# Side-chain replacements in an antibody Fv against a bacterial clan AA aspartic protease

Target, a bacterial clan AA aspartic protease: MMTGVVNAALEASLRLSVEDTHGQVHEVEVILDTGFNGFLPLSSTVIGTLGLPWLYRQQGQLADGNLRVLDVFAASILWDGQRRTVEVEALDAQPLIGMALMRGYELRVHVQPGGVVTIAAVP

Starting Fv, with its heavy chain (HC) and light chain (LC) each numbered sequentially: VH: QVQLVQSGAEVKKPGASVKVSCKASGYTFPYIVIHWVRQAPGQGLEWMGYILIAYGYTKYNEKFKGKATMTSDTSASTAYMELSSLRSDDTAVYYCARRSDSSAALAYWGQGTTVTVSS VL: DIVMTQSPSTLSASVGDRVTITCKASQSVEKYLAWYQQKPGKAPKLLISDATNLASGVPSRFSGSGSGTEFTLTISSLQPDDFATYFCQQYAQLPLTFGQGTKLEIK

Here is the predicted structure of the unmutated complex.
């Protein structure tokens, strides 16, 4: 089970552990976005700092309707106590967690500043 | 100097399987993504998929799902591709390849492994 | 899948000629196009990346141009070593796809 908090802007936030290429863990604050069907968008700066390996490029339509060419990287993260290799989309925006990463999990949010966010595996 | 060295030529009967290796060496980025590309006799090039050696993370061209299985050995810096249930139309040269440091173009290629499937 | 179509299929030329090979993509690949040279029994060799960027060690007589859906490889003065098959390849999205090839033959 993972927990996070609703921030002052009413966004569900979580601190996610992301490994660099040397096995060192970096904490990244991410916003949960059920409108995004991908995995883990991170900025090019964070990707570069962590040295994440490039995988491929994909053109796709984002939730706002815009077509974007996205560079996709690989990352090792700590998700619900286990290491997990996930795809990281390069976006110049705040880091997100999308529906693909949360697949198989129940999300509960008390929508108020300081409210609890809970992500638990579906039995 | 980046090098990709592949295993030698194989001759197989229909229904058999074959495992091709690709060993990566040289001073480069610590994580290596190996692409597999096939070329049937007299034909063009077909991308089969890739593997990130360190994580064993794979992506397949849908055309080759069920035919090809990619694995890796991180300690040996080696990628493998196994082809199952071989048919005569699996006869081809199989290349491994890797991107350049400056672009996603495939700058480094193995010498190729010829797989011949004949009865 | 993005279909890459090369023309011509075969090109006959003499040493010293200026030759042009074209590649069309079925949808925009922006600048994400490479050109490869392949000689019989050999692996492909990267010539051009990102439509226009000459790969290390490739002679300056090779050049690439284009963006979006139409691309051109040009050899300004053909040399004996240039007789080979040429492929374009897009890497704007998966699956990666190659053109069918252009065989450049000596006249």
């Amino acid at each position: 089970m993972m927990t996070g908090v609703v921030n002052a802007a009413l966004e569900a936030s979580l601190r996610l552990s992301v490994e660099d290429t040397h096995g060192q863990v970096h904490e990244v604050e991410v916003i949960l976005d059920t409108g995004f069907n991908g995995f883990l968008p991170l900025s090019s700066t964070v990707i570069g700092t962590l040295g994440l390996p490039w995988l491929y490029r994909q053109q796709g339509q984002l939730a706002d309707g815009n077509l974007r060419v996205l560079d996709v990287f690989a990352a090792s993260i700590l998700w619900d106590g286990q290491r997990r290799t996930v795809e990281v989309e390069a976006l110049d925006a705040q880091p997100l967690i999308g529906m693909a990463l949360m697949r198989g999990y129940e999300l509960r949010v008390h929508v108020q500043p300081g409210g609890v966010v809970t992500i638990a595996a579906v039995p | 100097q980046v090098q990709l060295v592949q295993s030698g030529a194989e001759v197989k009967k229909p229904g058999a399987s074959v495992k091709v290796s690709c060993k990566a060496s040289g001073y480069t980025f610590p994580y290596i993504v190996i692409h597999w590309v096939r070329q049937a006799p007299g034909q063009g090039l077909e991308w089969m998929g890739y593997i990130l050696i360190a994580y064993g993370y794979t992506k397949y061209n849908e055309k080759f799902k069920g035919k090809a299985t990619m694995t890796s050995d991180t300690s040996a810096s080696t990628a493998y591709m196994e082809l199952s249930s071989l048919r005569s139309d699996d006869t081809a040269v199989y290349y491994c390849a890797r991107r350049s440091d400056s672009s996603a173009a495939l700058a480094y290629w193995g010498q190729g492994t010829t797989v011949t499937v004949s009865s | 899948d993005i279909v890459m179509t090369q023309s011509p299929s075969t090109l006959s030329a003499s040493v010293g000629d200026r030759v042009t090979i074209t590649c069309k993509a079925s949808q925009s690949v922006e600048k994400y196009l490479a050109w490869y040279q392949q000689k019989p029994g050999k692996a492909p060799k990267l010539l051009i990346s990102d439509a226009t960027n000459l790969a290390s060690g490739v002679p300056s007589r090779f050049s690439g141009s284009g963006s979006g859906t139409e691309f051109t490889l040009t050899i300004s003065s053909l040399q004996p070593d240039d007789f080979a098959t040429y492929f374009c390849q897009q890497y704007a999205q998966l699956p990666l796809t190659f053109g069918q090839g252009t065989k450049l033959e000596i006249k």

All structures were predicted, and all binding outcomes were computed from them rather than measured.

## CDR-H2 and the light-chain loops

The replacements HC L52Y and HC Y57T, both in CDR-H2, left the Fv a far weaker predicted binder than the starting design. HC Leu52 had rested on target Leu55, while HC Tyr57 had packed against target Leu55, Thr85 and Glu87 and hydrogen-bonded to Glu87. The variant had no reliable pose, so crowding at 52 and lost reach at 57 were only possible explanations. The starting Fv remained the working design.

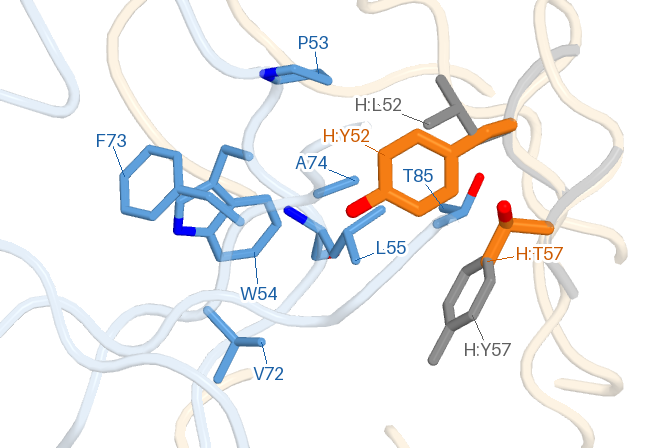
HC L52Y and HC Y57T are overlaid on the earlier pose near target Leu55 and Thr85, with old side chains in gray, new ones in orange and target residues in blue. The close-ups each come from a single predicted structure, whose polar contacts are dashed; some don't hold up in repeat predictions, and the text doesn't count them.

Carrying LC Y32L and LC L94I, the Fv was predicted to bind much less readily. In CDR-L1, LC Tyr32 had lain against target Arg57 and Val69. In CDR-L3, LC Leu94 had packed against target Tyr56 and hydrogen-bonded through its backbone to target Gln58. The variant could not be placed with confidence. Both new residues were hydrophobic, which suggested that shape mattered at one site or both.

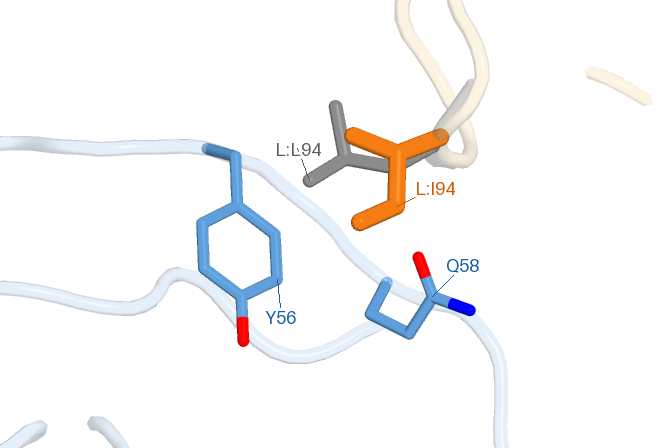
LC L94I is overlaid on the earlier pose beside target Tyr56 and Gln58.

When LC Y32F and LC Y91W were modeled, the complex was destabilized. Phenylalanine preserved the ring at 32 without its hydroxyl, while tryptophan enlarged a CDR-L3 residue that had only grazed target Arg57. No dependable pose emerged to show whether the missing hydroxyl or the added bulk was responsible.

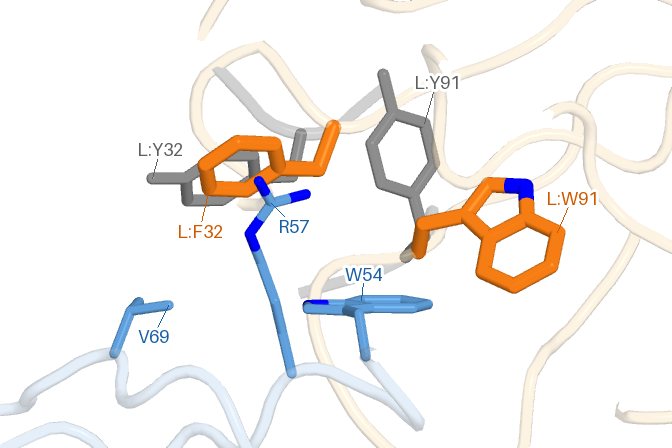
LC Y32F and LC Y91W are shown with target Trp54, Arg57 and Val69.

## CDR-H1, CDR-H3 and LC positions 30 and 93

Predicted affinity after HC Y31F and LC E30Y stood above that of the working design. In CDR-H1, HC Phe31 still packed against the target loop residues Thr21 and Pro53, although the tyrosine's hydrogen bond to the Thr21 backbone was gone. In CDR-L1, LC Tyr30 kept the glutamate's contact with target Val69 and also reached target Gln59. An aromatic ring plausibly suited the valine better than a carboxylate did, but neither replacement was tested alone. Both entered the working design.

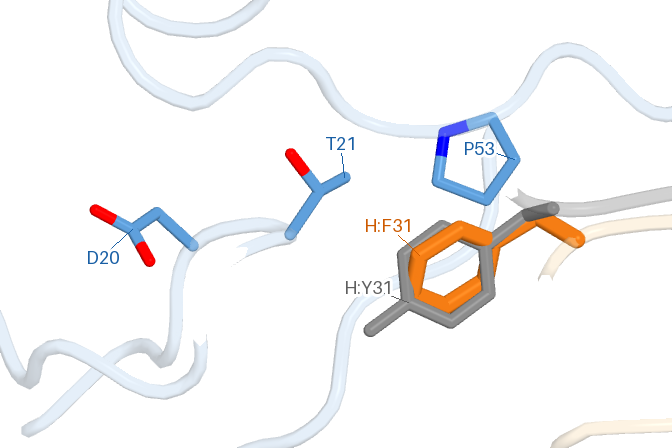
HC Y31F is shown with target Asp20, Thr21 and Pro53.

Once the Fv took on HC R99Y and LC Q93Y, its engagement with the target was predicted to be severely impaired. HC Arg99, in CDR-H3, had lain against target Trp54, and LC Gln93, in CDR-L3, against target Gln58. Rigid rings may have fitted poorly where flexible polar chains had been, though the new pose was too uncertain to confirm this.

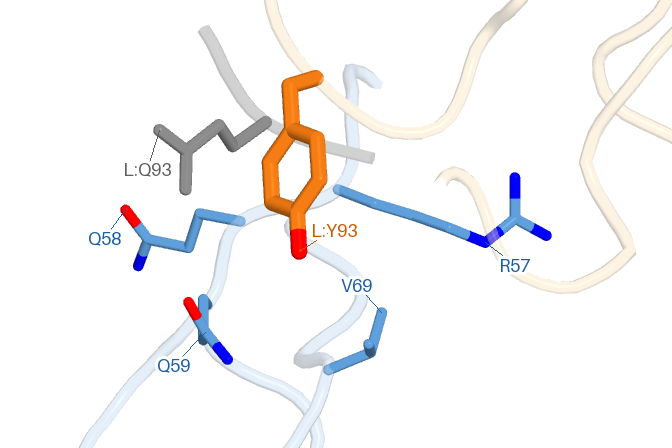
LC Q93Y is shown with target Arg57, Gln58 and Gln59.

LC Y30K with LC Q93T was expected to weaken binding. LC Lys30 retained target Val69 but lost the tyrosine's contact with Gln59. LC Thr93 stayed against target Gln58, added packing with Gln59, and formed hydrogen bonds to Gln58 and the Gln59 backbone. Extra hydrogen bonds thus did not guarantee a better design, and the pair was dropped.

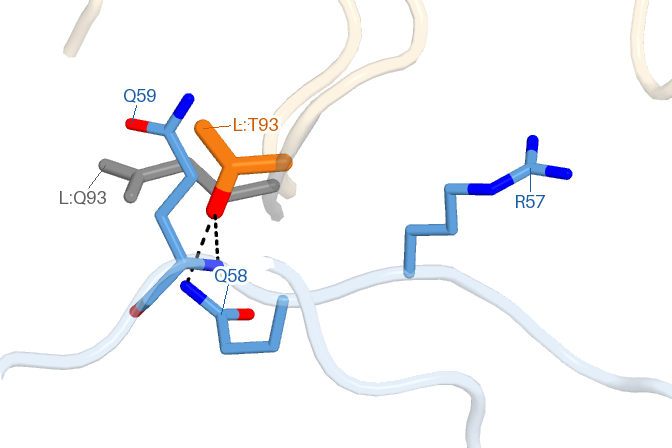
LC Q93T is shown with target Arg57, Gln58 and Gln59.

## The target strands around Thr85 and Arg57

HC Y55S and HC A104Q left the Fv a weaker predicted binder. In CDR-H2, HC Tyr55 had covered target Ala74, Ser76 and Thr85, whereas serine reached only Thr85, to which it hydrogen-bonded. In CDR-H3, HC Gln104 kept the alanine's contact with target Trp54 and added a hydrogen bond to target Arg57, as did the backbone of LC Tyr91. Meanwhile, HC Tyr57 lost target Leu55 and LC Tyr32 lost target Val69. The lost packing appeared to outweigh the polar gains.

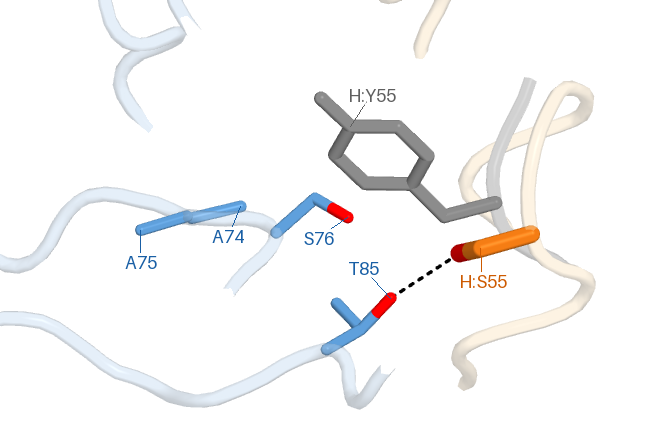
HC Y55S is shown with target Ala74, Ser76 and Thr85.

With HC Y57H and LC Y30R, the Fv was predicted to bind more readily. HC His57 reproduced the tyrosine's packing against target Leu55, Thr85 and Glu87 and its hydrogen bond to Glu87. LC Arg30 kept target Val69 and lost Gln59, as lysine had. A compact polar ring may have suited the site beside Glu87, but the contacts did not explain the gain. Both replacements were carried forward.

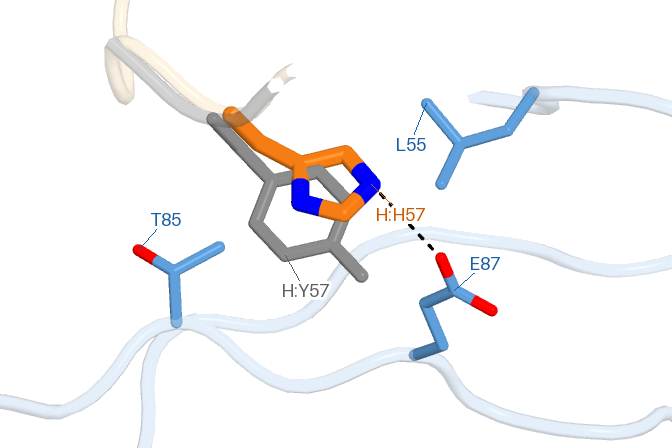
HC Y57H is shown with target Leu55, Thr85 and Glu87.

When LC Y32N and LC L94A were modeled, the complex was strongly destabilized. Asparagine removed the ring that had met target Arg57 and Val69, and alanine removed most of the side chain that had met target Tyr56. Loss of packing surface was a likely cause, although there was no trustworthy pose to examine.

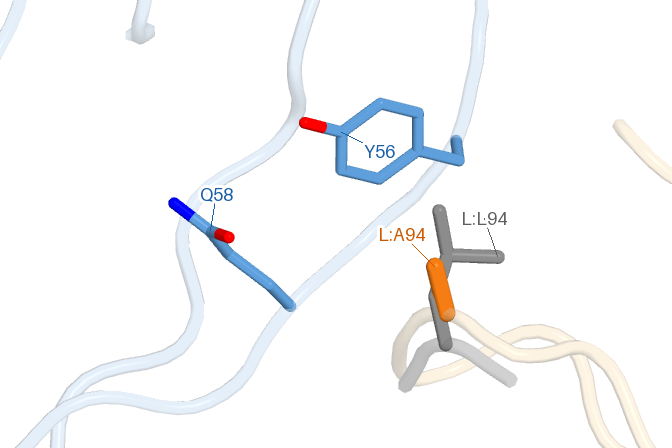
LC L94A is shown with target Tyr56 and Gln58.

Computed affinity after LC Q27K and LC Y91Q exceeded that of the working design. LC Lys27, in CDR-L1, only brushed target Gln59, like the glutamine before it. LC Gln91 made a backbone hydrogen bond to target Arg57, which the tyrosine had scarcely contacted in the working design. A slimmer side chain may have helped the loop settle, although tyrosine had formed the same bond in the design with HC Y55S and HC A104Q. The pair joined the working design, with the credit unresolved.

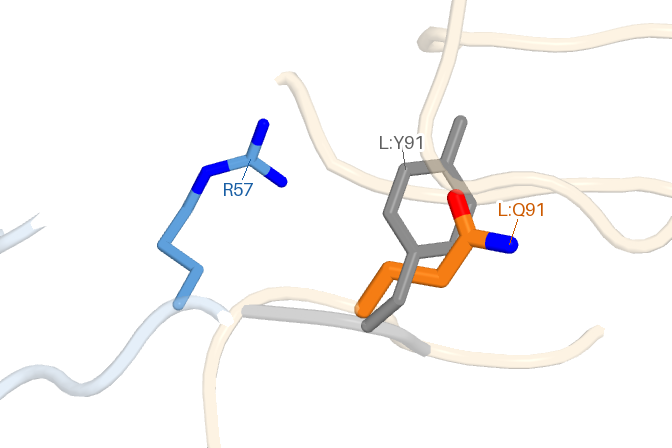
LC Y91Q is shown with target Arg57.

## The surface around target Leu55, Tyr56 and Glu87

Once the Fv took on LC S28H and LC L94S, its predicted engagement was greatly impaired. In CDR-L1, LC His28 preserved the serine's backbone hydrogen bond to target Gln59. LC Ser94, however, only skimmed target Tyr56, Arg57 and Gln58, without the leucine's packing or backbone hydrogen bond. The salt bridge from HC Lys59 to target Glu87 also disappeared. These changes pointed to position 94, though its effect was not isolated.

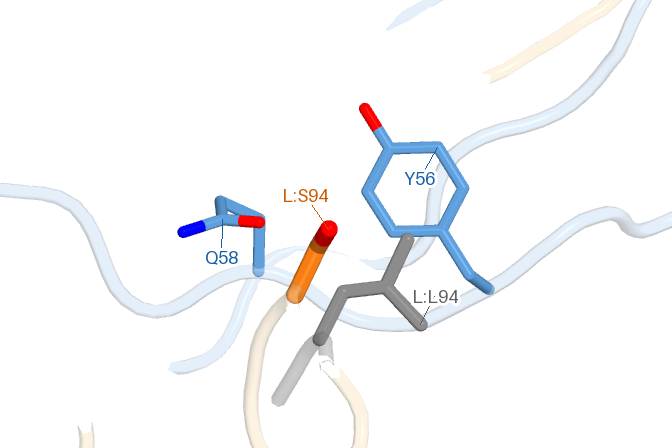
LC L94S is shown with target Tyr56 and Gln58.

HC V33M with HC H57Y was expected to weaken binding sharply. In CDR-H1, HC Val33 had made only glancing contact with target Trp54 and Leu55. Methionine packed against Leu55, but HC Leu52 lost its own contact there, and LC Tyr32 lost target Val69. HC Tyr57 made the same contacts as histidine. The longer methionine may therefore have displaced existing packing.

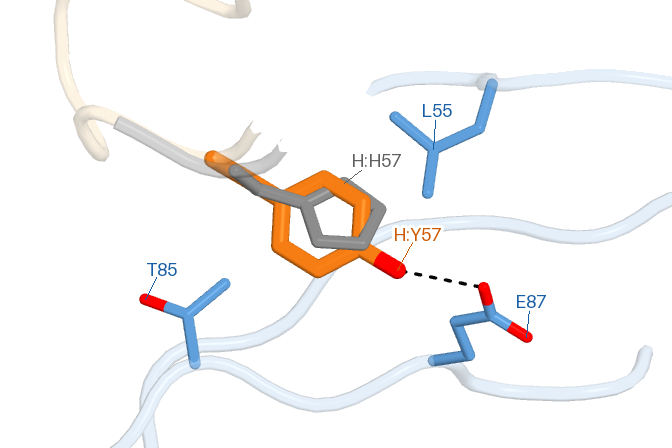
HC H57Y is shown with target Leu55, Thr85 and Glu87.

HC F31Y and HC H57Y, which restored the starting tyrosines, left the Fv a weaker predicted binder. HC Tyr31 kept its packing and regained the hydrogen bond to the target Thr21 backbone. HC Tyr57 again matched the histidine's contacts, but nearby HC Lys59 lost a hydrogen bond to target Tyr56. The result was consistent with a preference for histidine at 57, although that position never changed alone.

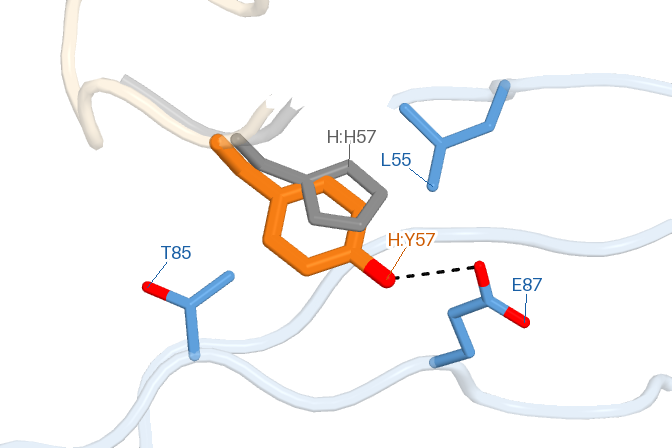
HC H57Y is shown beside target Leu55, Thr85 and Glu87.

## Heavy- and light-chain contacts from target Trp54 to Gln59

Bearing HC R99N and LC Y32F, the Fv was predicted to bind less readily. HC Asn99 had no stable contact with the target, whereas arginine had reached Trp54. LC Phe32 packed against target Arg57 and Val69 as tyrosine had. The shortened residue at 99 was the more evident cause, since arginine can lie along an indole ring, but both designs containing LC Y32F had fared worse.

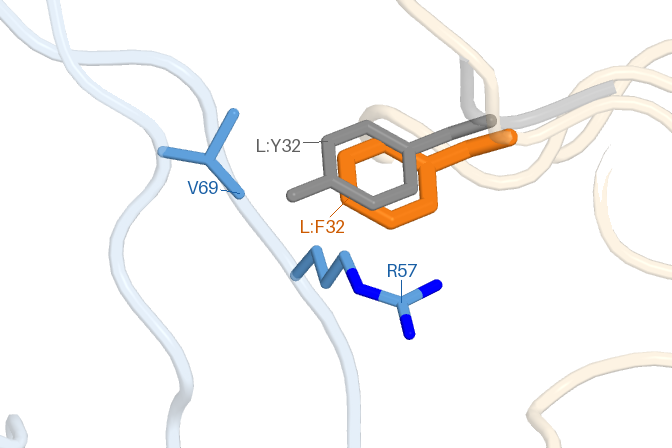
LC Y32F is shown with target Arg57 and Val69.

When HC Y55N and LC A92V were modeled, the complex was destabilized. Like serine, HC Asn55 packed against and hydrogen-bonded to target Thr85 but gave up Ala74 and Ser76. HC Leu52 also lost target Leu55. In CDR-L3, LC Val92 added target Val69 to the alanine's contact with Gln59. Again, a small polar residue at HC 55 seemed a poor substitute for a broad ring.

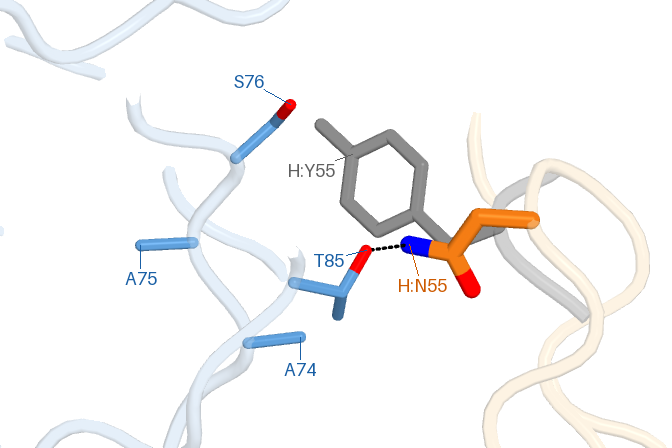
HC Y55N is shown with target Ala74, Ser76 and Thr85.

Predicted affinity after HC K59M and LC Q93L stood far below that of the working design. In CDR-H2, HC Met59 still lay against target Tyr56, but without the lysine's charged amine it lost the hydrogen bond to that residue and the salt bridge to target Glu87. LC Leu93 kept target Gln58 but lost Gln59, which glutamine reached in the working design. The backbone hydrogen bond from LC Leu94 to Gln58 was also lost. Similar size without polarity appeared insufficient at one or both positions.

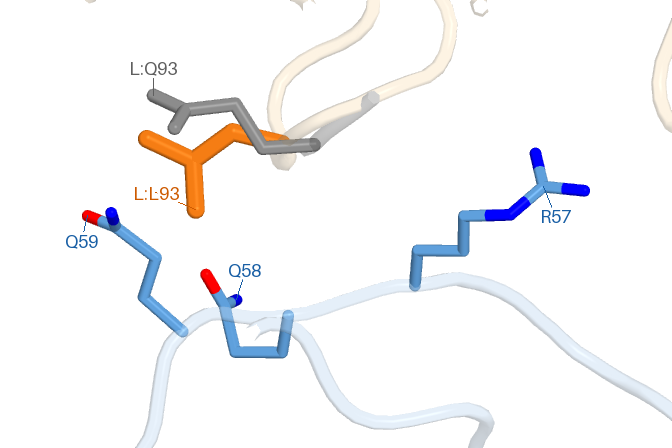
LC Q93L is shown with target Arg57, Gln58 and Gln59.

Once the Fv took on HC Y50N and HC L52R, its engagement was expected to be severely impaired. In CDR-H2, HC Tyr50 had covered target Leu55 and Tyr56, with HC Leu52 also against Leu55. Polar and charged residues probably suited this hydrophobic patch poorly, but the variant could not be positioned reliably. The working design was retained.

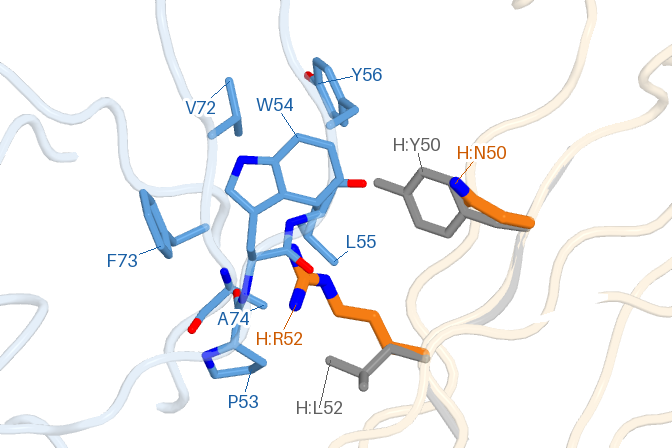
HC Y50N and HC L52R are overlaid on the earlier pose near target Trp54, Leu55 and Tyr56.

## The interface as a whole

The best design carried HC Y31F, HC Y57H, LC Q27K, LC E30R and LC Y91Q relative to the start, and its predicted binding was far better. In its confidently modeled interface, LC Arg30 packed against target Leu67 as well as Val69.

Final Fv: VH: QVQLVQSGAEVKKPGASVKVSCKASGYTFPFIVIHWVRQAPGQGLEWMGYILIAYGHTKYNEKFKGKATMTSDTSASTAYMELSSLRSDDTAVYYCARRSDSSAALAYWGQGTTVTVSS VL: DIVMTQSPSTLSASVGDRVTITCKASKSVRKYLAWYQQKPGKAPKLLISDATNLASGVPSRFSGSGSGTEFTLTISSLQPDDFATYFCQQQAQLPLTFGQGTKLEIK

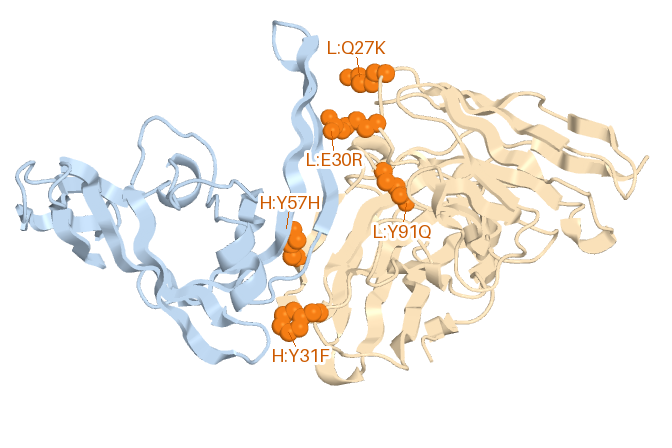
The whole final complex is shown with the target in pale blue, the Fv in pale orange and side chains that differ from the start as orange spheres.

The predictions favored a binder that covered the target from Trp54 to Gln59, along with the neighboring strands. Because replacements came in pairs, the preferences at single positions remained inferences. Aromatic and aliphatic packing came from HC Tyr50 and HC Leu52 on target Leu55, LC Leu94 on target Tyr56, LC Tyr32 on target Arg57 and Val69, and HC Tyr55 across target Ala74, Ser76 and Thr85.

Around this packing, the predictions favored a positive HC Lys59 and a hydrogen-bonding HC His57 beside target Glu87, a long HC Arg99 against target Trp54, and glutamines at LC 91 and 93 along target Arg57 to Gln59. HC 31 and LC 27 and 30 tolerated change, with phenylalanine, lysine and arginine, respectively, in the best combination.

The predictions disfavored removing the rings at HC 50, HC 55 or LC 32, replacing the leucines at HC 52 or LC 94, neutralizing HC 59 or HC 99, and adding bulk at HC 33 or LC 91. Designs that gained hydrogen bonds while giving up aromatic packing were predicted to bind more weakly.